Client: The target is a ribosomal protein eL8/eL30/eS12/Gadd45 domain-containing protein from a Candidatus Woesearchaeota archaeon.

Target sequence: MKELKSLIEKGQVTVGTDLTLKNLRLGKIEKVLITKNCPADVREEILRFSDEVKIEQIDKTNIELGTICKKPYAISIIGYLKEK

Starting antibody Fv, heavy (HC) and light (LC) chains each numbered sequentially: VH: EVQLQESGPSLVKPSQTLSLTCSVTGDSSTSNYSSWIRKFPGNKLEYMGYIESFDITNYHPSLKSRISITRDTSKNQYYLQLNSVTTEDTATYYCARNNGIYWGQGTSVTVSS VL: DIVLTQSPATLSVTPGDSVSLSCRASQSVIRGLHWYQQKSHESPRLLIKYASRSISGIPSRFSGSGSGTDFTLSINSVETEDFGMYFCQQDLYPPYTFGGGTKLEIK

This is the structural model for those sequences.
């Protein structure tokens, strides 16, 4: 969790569904973390990338992840960017 | 065409540090995970951990205090360091990439007095 | 940690038989379950990814099915080159874990 805050500050992750899906479609993501209550339609869209992208689930709700990311809204997914 | 080769000592004394190198040829992608897996006597496999972009690592909790996985992308090499070994660390050690598509041939390590 | 339980531990067959190998997870891994073959003196070889996806270069006699907690690797008409160990592996929840293996041996 401390590690995630540092990655956000360094711009090494994408936070939230829209930004993560955008960067997935651009081929810039190598790993996605999903929350245990990630909406099913979001999860299914992420799983379409499973041949190229590692997908892990964390034991946190999207509200809990939002709090960790210091956002006033729920966060269902975090994308880990590839190096350039 | 992608080839992985483990190298390092075949015999290590208890309490010493095991250091292994994985050399990669035919693939220079930094977006591929590099993993270390070991196989104990008795055909039991353990996923030790991985390193990914920005040197982000994930280690098996039972190894977390003793393990280090690092890389030198300019040499296409990945490294395993396992501190304070015991005879229970006797195993064949493998490096793997591309989510298990590519494996090295494995290197047998015996921990013995 | 997610425990993967493989059964049977040993399966003795004659070439030409069709067989099924079981892997059961202690909690759902959705479809994050993969199958490996390891023959004597060789490295593991990925056979099936994400429960049922084929891998280029793997004979079509290998197929996988299942989701959640119960998974099956099927080998249609076993060939002599297929004898060896078979492992399932999950990668949804760190730490990633392997099953204990099934030994496929000649009767």
């Amino acid at each position: 969790m401390k590690e995630l805050k540092s990655l956000i500050e360094k711009g090494q992750v994408t936070v939230g569904t829209d930004l993560t899906l955008k960067n997935l479609r651009l081929g810039k993501i190598e790993k996605v973390l999903i929350t245990k209550n990630c909406p099913a339609d979001v999860r299914e869209e992420i799983l379409r990338f499973s041949d190229e992208v590692k997908i892990e689930q964390i034991d946190k709700t999207n509200i809990e992840l939002g709090t960790i990311c210091k956002k006033p809204y729920a966060i269902s997914i975090i994308g880990y960017l590839k190096e350039k | 065409e992608v080839q992985l080769q483990e190298s390092g000592p075949s015999l290590v004394k208890p309490s010493q540090t095991l250091s292994l190198t994985c050399s990669v040829t035919g693939d220079s992608s930094t977006s591929n995970y590099s993993s270390w897996i070991r196989k104990f006597p008795g055909n039991k496999l353990e996923y030790m951990g991985y390193i990914e972009s920005f040197d982000i690592t994930n280690y098996h909790p039972s190894l977390k205090s003793r393990i280090s996985i690092t890389r030198d992308t300019s040499k296409n090499q990945y490294y395993l360091q396992l501190n304070s070994v015991t005879t229970e660390d006797t195993a064949t050690y493998y490096c793997a990439r591309n989510n298990g598509i590519y494996w090295g041939q494995g290197t047998s390590v015996t921990v013995s007095s | 940690d997610i425990v993967l339980t493989q059964s049977p531990a040993t399966l003795s067959v004659t070439p030409g038989d069709s067989v099924s190998l079981s892997c059961r997870a202690s909690q759902s891994v959705i479809r994050g379950l993969h199958w490996y073959q390891q023959k004597s003196h060789e490295s593991p070889r990925l056979l099936i990814k994400y429960a049922s996806r084929s891998i280029s270069g793997i004979p079509s006699r290998f197929s996988g099915s299942g989701s959640g907690t119960d998974f099956t690797l099927s080998i249609n008409s076993v060939e002599t080159e297929d004898f060896g160990m078979y492992f399932c592996q999950q990668d949804l929840y760190p730490p990633y874990t392997f099953g204990g293996g099934t030994k496929l041996e000649i009767k």

Consultant: Every structure and binding call here comes from prediction rather than measurement.

Client: How would binding shift with HC S31D and HC D55W? HC S31 has no steady contact, and HC D55 grazes target E83.

Consultant: It would likely weaken greatly, and no reliable pose emerges. Such sparse original contacts don't explain the drop.

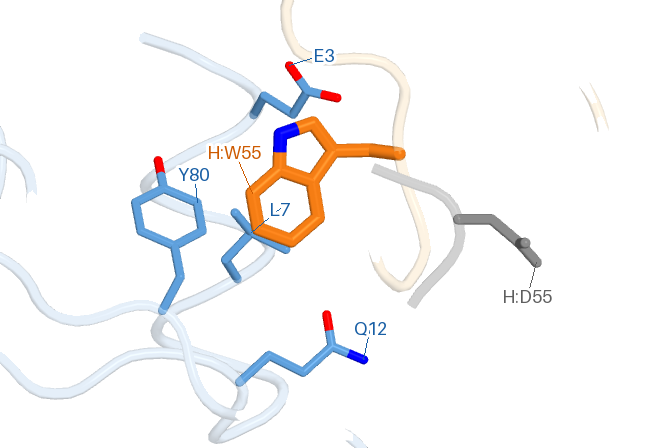
HC D55W overlaid on the parent's pose near target E3, L7, Q12 and Y80, with the old side chain gray, the new orange and target residues blue. The close-ups each come from a single predicted structure, whose polar contacts are dashed; the discussion ignores those that don't recur across predictions.

Client: Rate HC S31W with LC D91P, where the aspartate brushes target I55 and E56: helps, hurts or neutral?

Consultant: Hurts badly, by prediction. The tryptophan rests against target E52 and V53, but HC N99 and LC Y50 lose hydrogen bonds to target K54 and S50. The new packing may come at the expense of polar pairing.

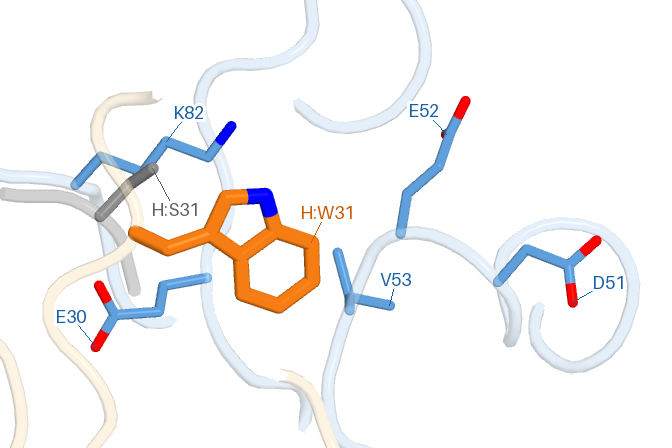
HC S31W with target E30, D51, E52, V53 and K82.

Client: Next are HC S53M, HC I56M, LC R53Y and LC Y96D. HC S53 hydrogen-bonds to target E30 and E83, and HC I56 lies against target L7 and Y80. LC R53 pairs with target D51, and LC Y96 bonds to target E56. Is complex formation favoured?

Consultant: Strongly disfavoured in the model, with no dependable pose. Several anchors change together, so none can be singled out.

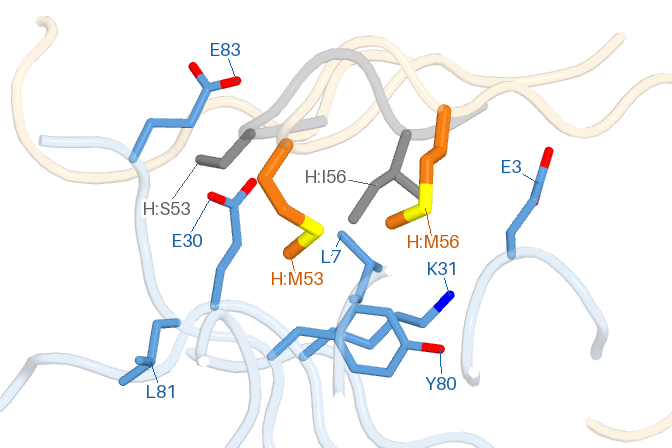
HC S53M and HC I56M with target E3, L7, E30, K31, Y80, L81 and E83.

Client: I need a binder at least as good as the parent. Does HC S53D with LC L92Q clear that bar? The serine bonds to target E30 and E83, while the leucine sits against target E56 and Q57.

Consultant: No, it is predicted to fall far short, and its placement is uncertain. An aspartate between two target glutamates would plausibly be repelled.

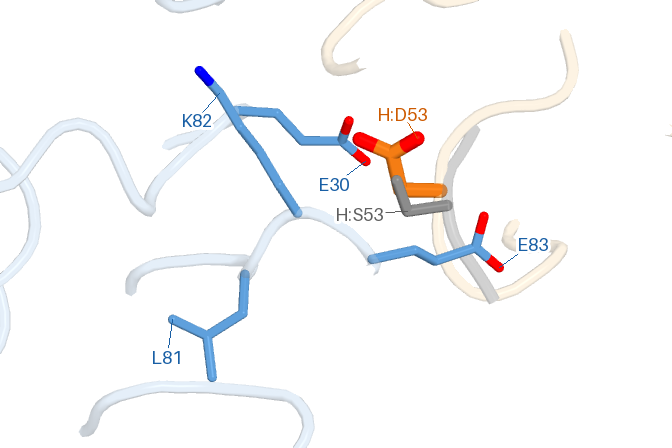
HC S53D overlaid on the parent's pose near target E30, L81, K82 and E83.

Client: Give a verdict on HC Y33L with HC S53V: tighter, looser or the same? The tyrosine, in CDR-H1, leans on target K31 and K54, and the serine has those same glutamate partners.

Consultant: Much looser, as modelled, without a trustworthy pose. Valine lacks serine's hydroxyl, and leucine offers the lysines no aromatic face, so either could matter.

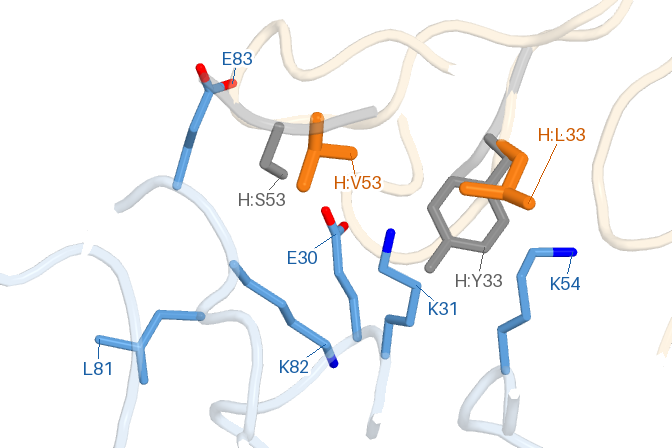
HC S53V and HC Y33L overlaid on the parent's pose near target E30, K31, K54 and L81 to E83.

Client: Consider HC Y50Q and HC F54T in CDR-H2. The tyrosine hydrogen-bonds to target K31 and E56, and the phenylalanine covers target Q12 and L81 to E83. Do they raise, lower or preserve binding?

Consultant: They lower predicted binding sharply, leaving no convincing pose. The smaller replacements may fail to reach those partners.

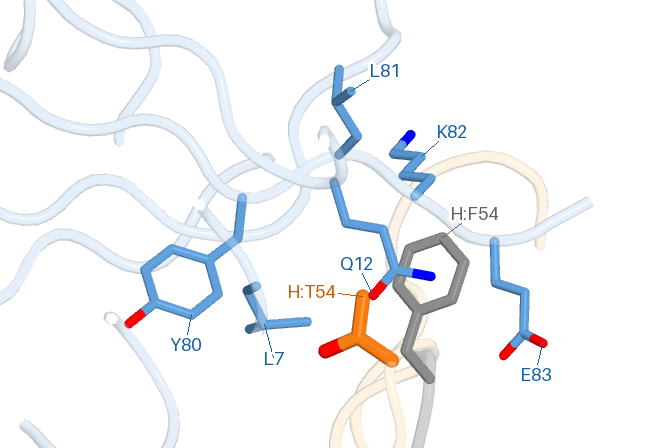
HC F54T with target L7, Q12 and Y80 to E83.

Client: How would binding shift with HC N99R and LC I30L? The CDR-H3 asparagine hydrogen-bonds to target K54, and the isoleucine skims target R43 and Q57.

Consultant: It would probably strengthen, and this design becomes the parent. The arginine lies along target K54 and bonds to the backbone of target S50, D51 and V53, although LC Y50 loses its bond there. Arginine's reach and hydrogen-bond donors seem suited to that loop's carbonyls. The leucine still makes little contact, but neither substitution is tested alone.

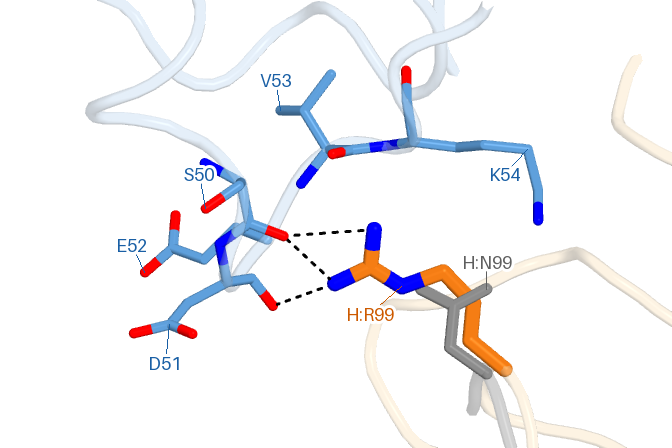
HC N99R with target S50 to K54.

Client: Rate HC Y50G, HC F54L, LC D91N and LC Y93L together. The HC residues hold the contacts just described, LC D91 now forms a salt bridge with target K54, and LC Y93 bonds to target Q57.

Consultant: They are expected to hurt badly, and the pose is unresolved. Removing three rings and a charge probably strips away too much.

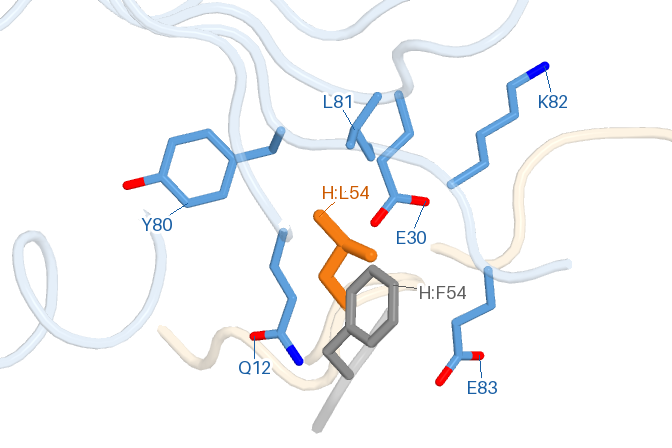
HC F54L overlaid on the parent's pose near target Q12, E30 and Y80 to E83.

Client: Is complex formation favoured by LC D91E and LC P94T in CDR-L3? The aspartate pairs with target K54, and the proline presses on target E56.

Consultant: Favoured, by prediction, so both carry forward. Glutamate keeps the salt bridge, while threonine hardly meets target E56. The longer acid may reach the lysine more comfortably, but the contacts don't clearly explain the gain.

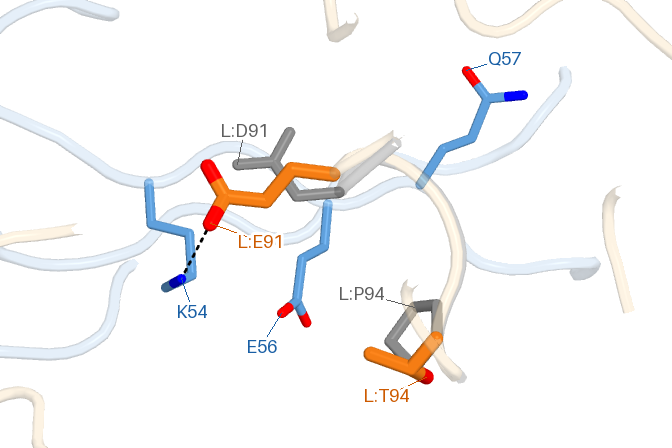
LC D91E and LC P94T with target K54, E56 and Q57.

Client: Does HC E52K with LC R53Q at least match the parent? The glutamate pairs with target K31 but sits near target E30, another acid. The arginine binds target S50 and D51.

Consultant: No, it falls far below in the predictions, with no settled pose. Lysine could repel target K31, and glutamine cannot form the salt bridge to target D51.

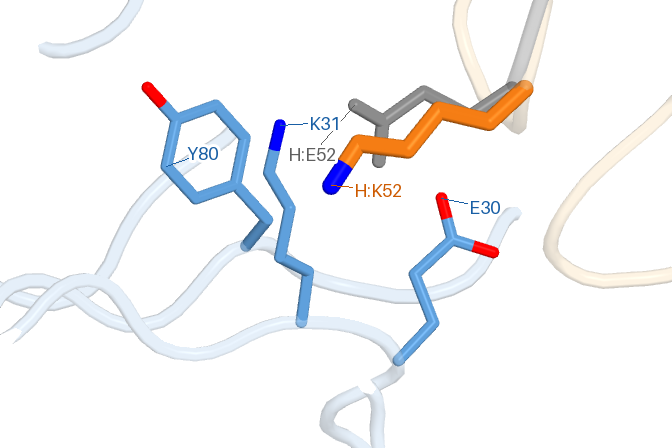
HC E52K overlaid on the parent's pose near target E30, K31 and Y80.

Client: What is the verdict on HC Y33W with HC Y50H? HC Y33 now touches target E30 and K54, and HC Y50 bridges target K31 and E56.

Consultant: Looser, as computed. Tryptophan stays engaged with target E30, K31 and K54, but histidine finds no steady partner. It is probably too short to make the tyrosine's bonds.

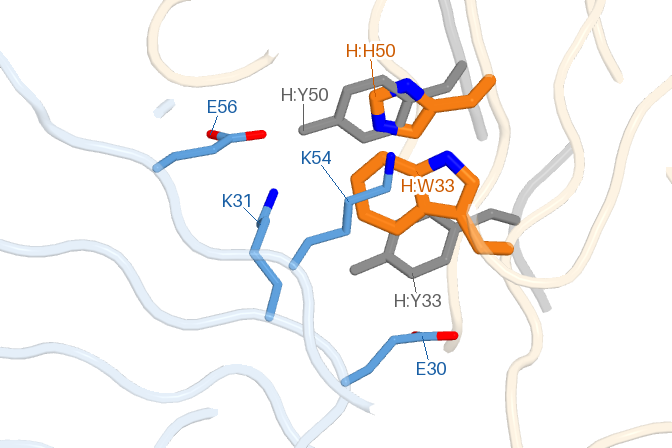
HC Y33W and HC Y50H with target E30, K31, K54 and E56.

Client: Consider HC S29I, HC E52L, HC F54R and LC Y93I. HC S29 has no steady contact, and HC E52 sits between target E30 and K31. HC F54 covers target Q12 and L81 to E83, and LC Y93 bonds to target Q57. What happens to binding?

Consultant: They raise predicted binding, giving a new parent. HC L52 nestles against target E30, K31 and Y80, perhaps trading a salt bridge for relief from repulsion. HC R54 still spans target Q12 and E83, and its side chain seems long enough to bond to the backbone of target L81 and K82. Both isoleucines contribute little or no contact. The credit belongs to the set.

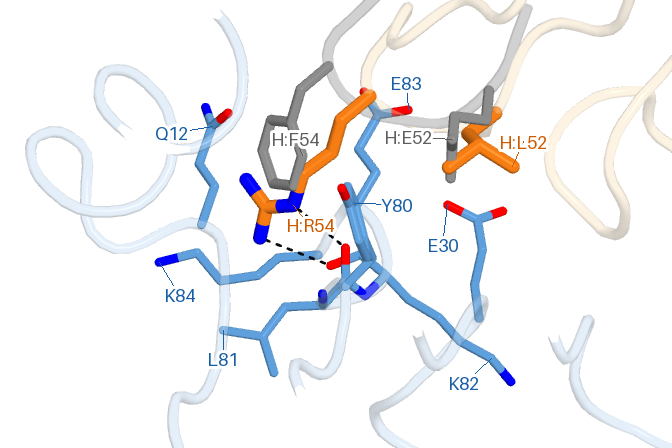
HC F54R and HC E52L with target Q12, E30 and Y80 to K84.

Client: How would binding shift with LC L30I and LC R31I in CDR-L1? The leucine rests on target R43, and the arginine pairs with target E44.

Consultant: It would probably not shift much, so the parent stays. LC I30 still meets target R43, and LC I31 finds target L47. Hydrophobic contact with this helix may offset the lost salt bridge.

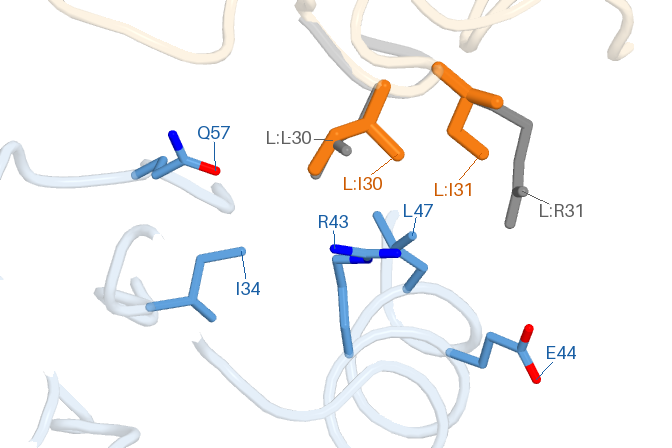
LC L30I and LC R31I with target I34, R43, E44, L47 and Q57.

Client: Rate HC Y50V, HC L52R, HC S53G and LC L30F. The three HC residues together engage target E30, K31, E56, Y80 and E83, while LC L30 touches target R43.

Consultant: The model says they hurt badly. Valine loses steady contact, glycine gives up the serine's bonds, and LC E91 parts from target K54. Arginine pairs with target E3 but approaches the like charge of target K31, and phenylalanine adds contact with target L47. The gains apparently cannot cover the losses.

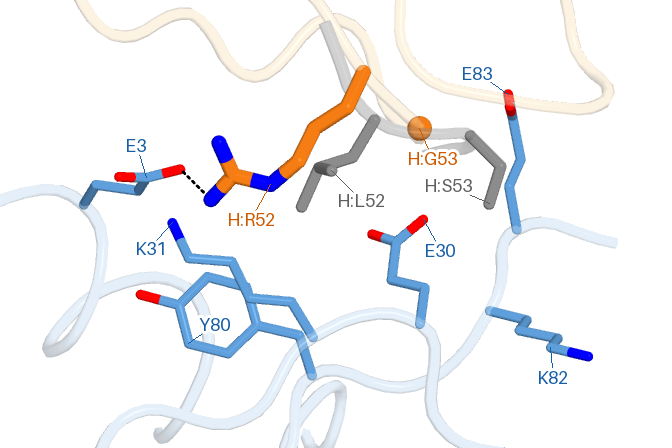
HC L52R and HC S53G with target E3, E30, K31, Y80, K82 and E83.

Client: Is complex formation favoured by HC Y33R and LC Y96W? Both tyrosines hydrogen-bond to target K54, and LC Y96 also bonds to target E56.

Consultant: Strongly disfavoured, by prediction, with no credible pose. Arginine may repel target K54, and tryptophan lacks the bridging hydroxyl.

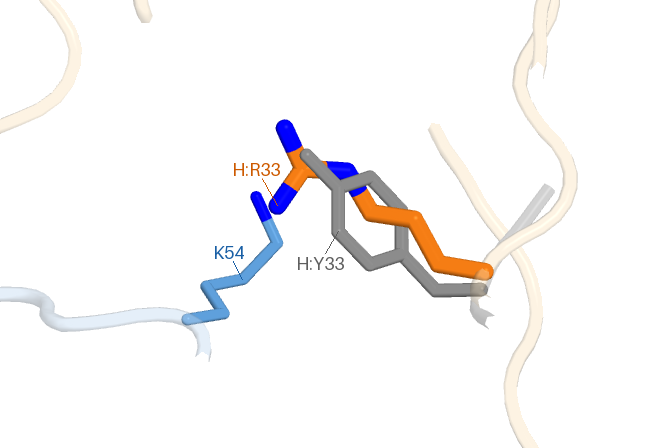
HC Y33R overlaid on the parent's pose near target K54.

Client: Which design is best overall?

Consultant: The one combining HC S29I, E52L, F54R and N99R with LC I30L, D91E, Y93I and P94T. Its predicted binding is far better than the starting design's, and its interface is confidently modelled.

Final sequence: VH: EVQLQESGPSLVKPSQTLSLTCSVTGDSITSNYSSWIRKFPGNKLEYMGYILSRDITNYHPSLKSRISITRDTSKNQYYLQLNSVTTEDTATYYCARNRGIYWGQGTSVTVSS VL: DIVLTQSPATLSVTPGDSVSLSCRASQSVLRGLHWYQQKSHESPRLLIKYASRSISGIPSRFSGSGSGTDFTLSINSVETEDFGMYFCQQELITPYTFGGGTKLEIK

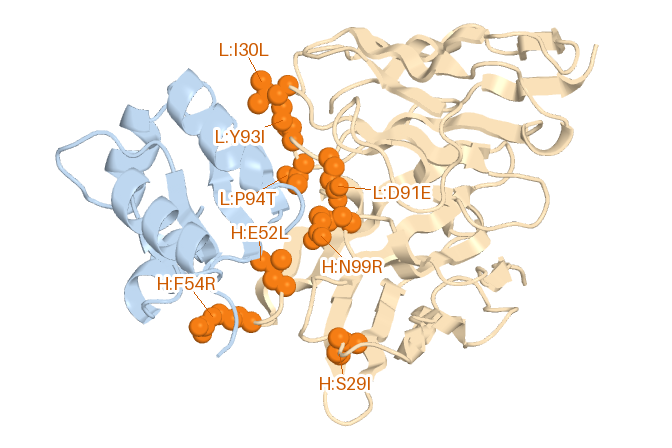
The whole final complex, with the target pale blue, the binder pale orange and side chains that differ from the start as orange spheres.

Client: What does this target want from a binder?

Consultant: The predictions favour tyrosines at HC 33, HC 50 and LC 96 around target K31, K54 and E56, plus an acid at LC 91 facing target K54. Near target E30 and E83, they favour a small hydroxyl at HC 53, leucine at HC 52 and a long hydrogen-bond donor at HC 54. Arginines at HC 99 and LC 53 suit the loop around target D51. The best design also keeps HC I56 on target L7 and Y80, HC R71 on target E83, and LC L92 along target I55 to Q57, while LC 30 and 31 seem more forgiving.

Avoid a positive charge at HC 52 and replacing HC S53 or those three tyrosines. Every design that did so is predicted to bind worse, though always with other substitutions alongside.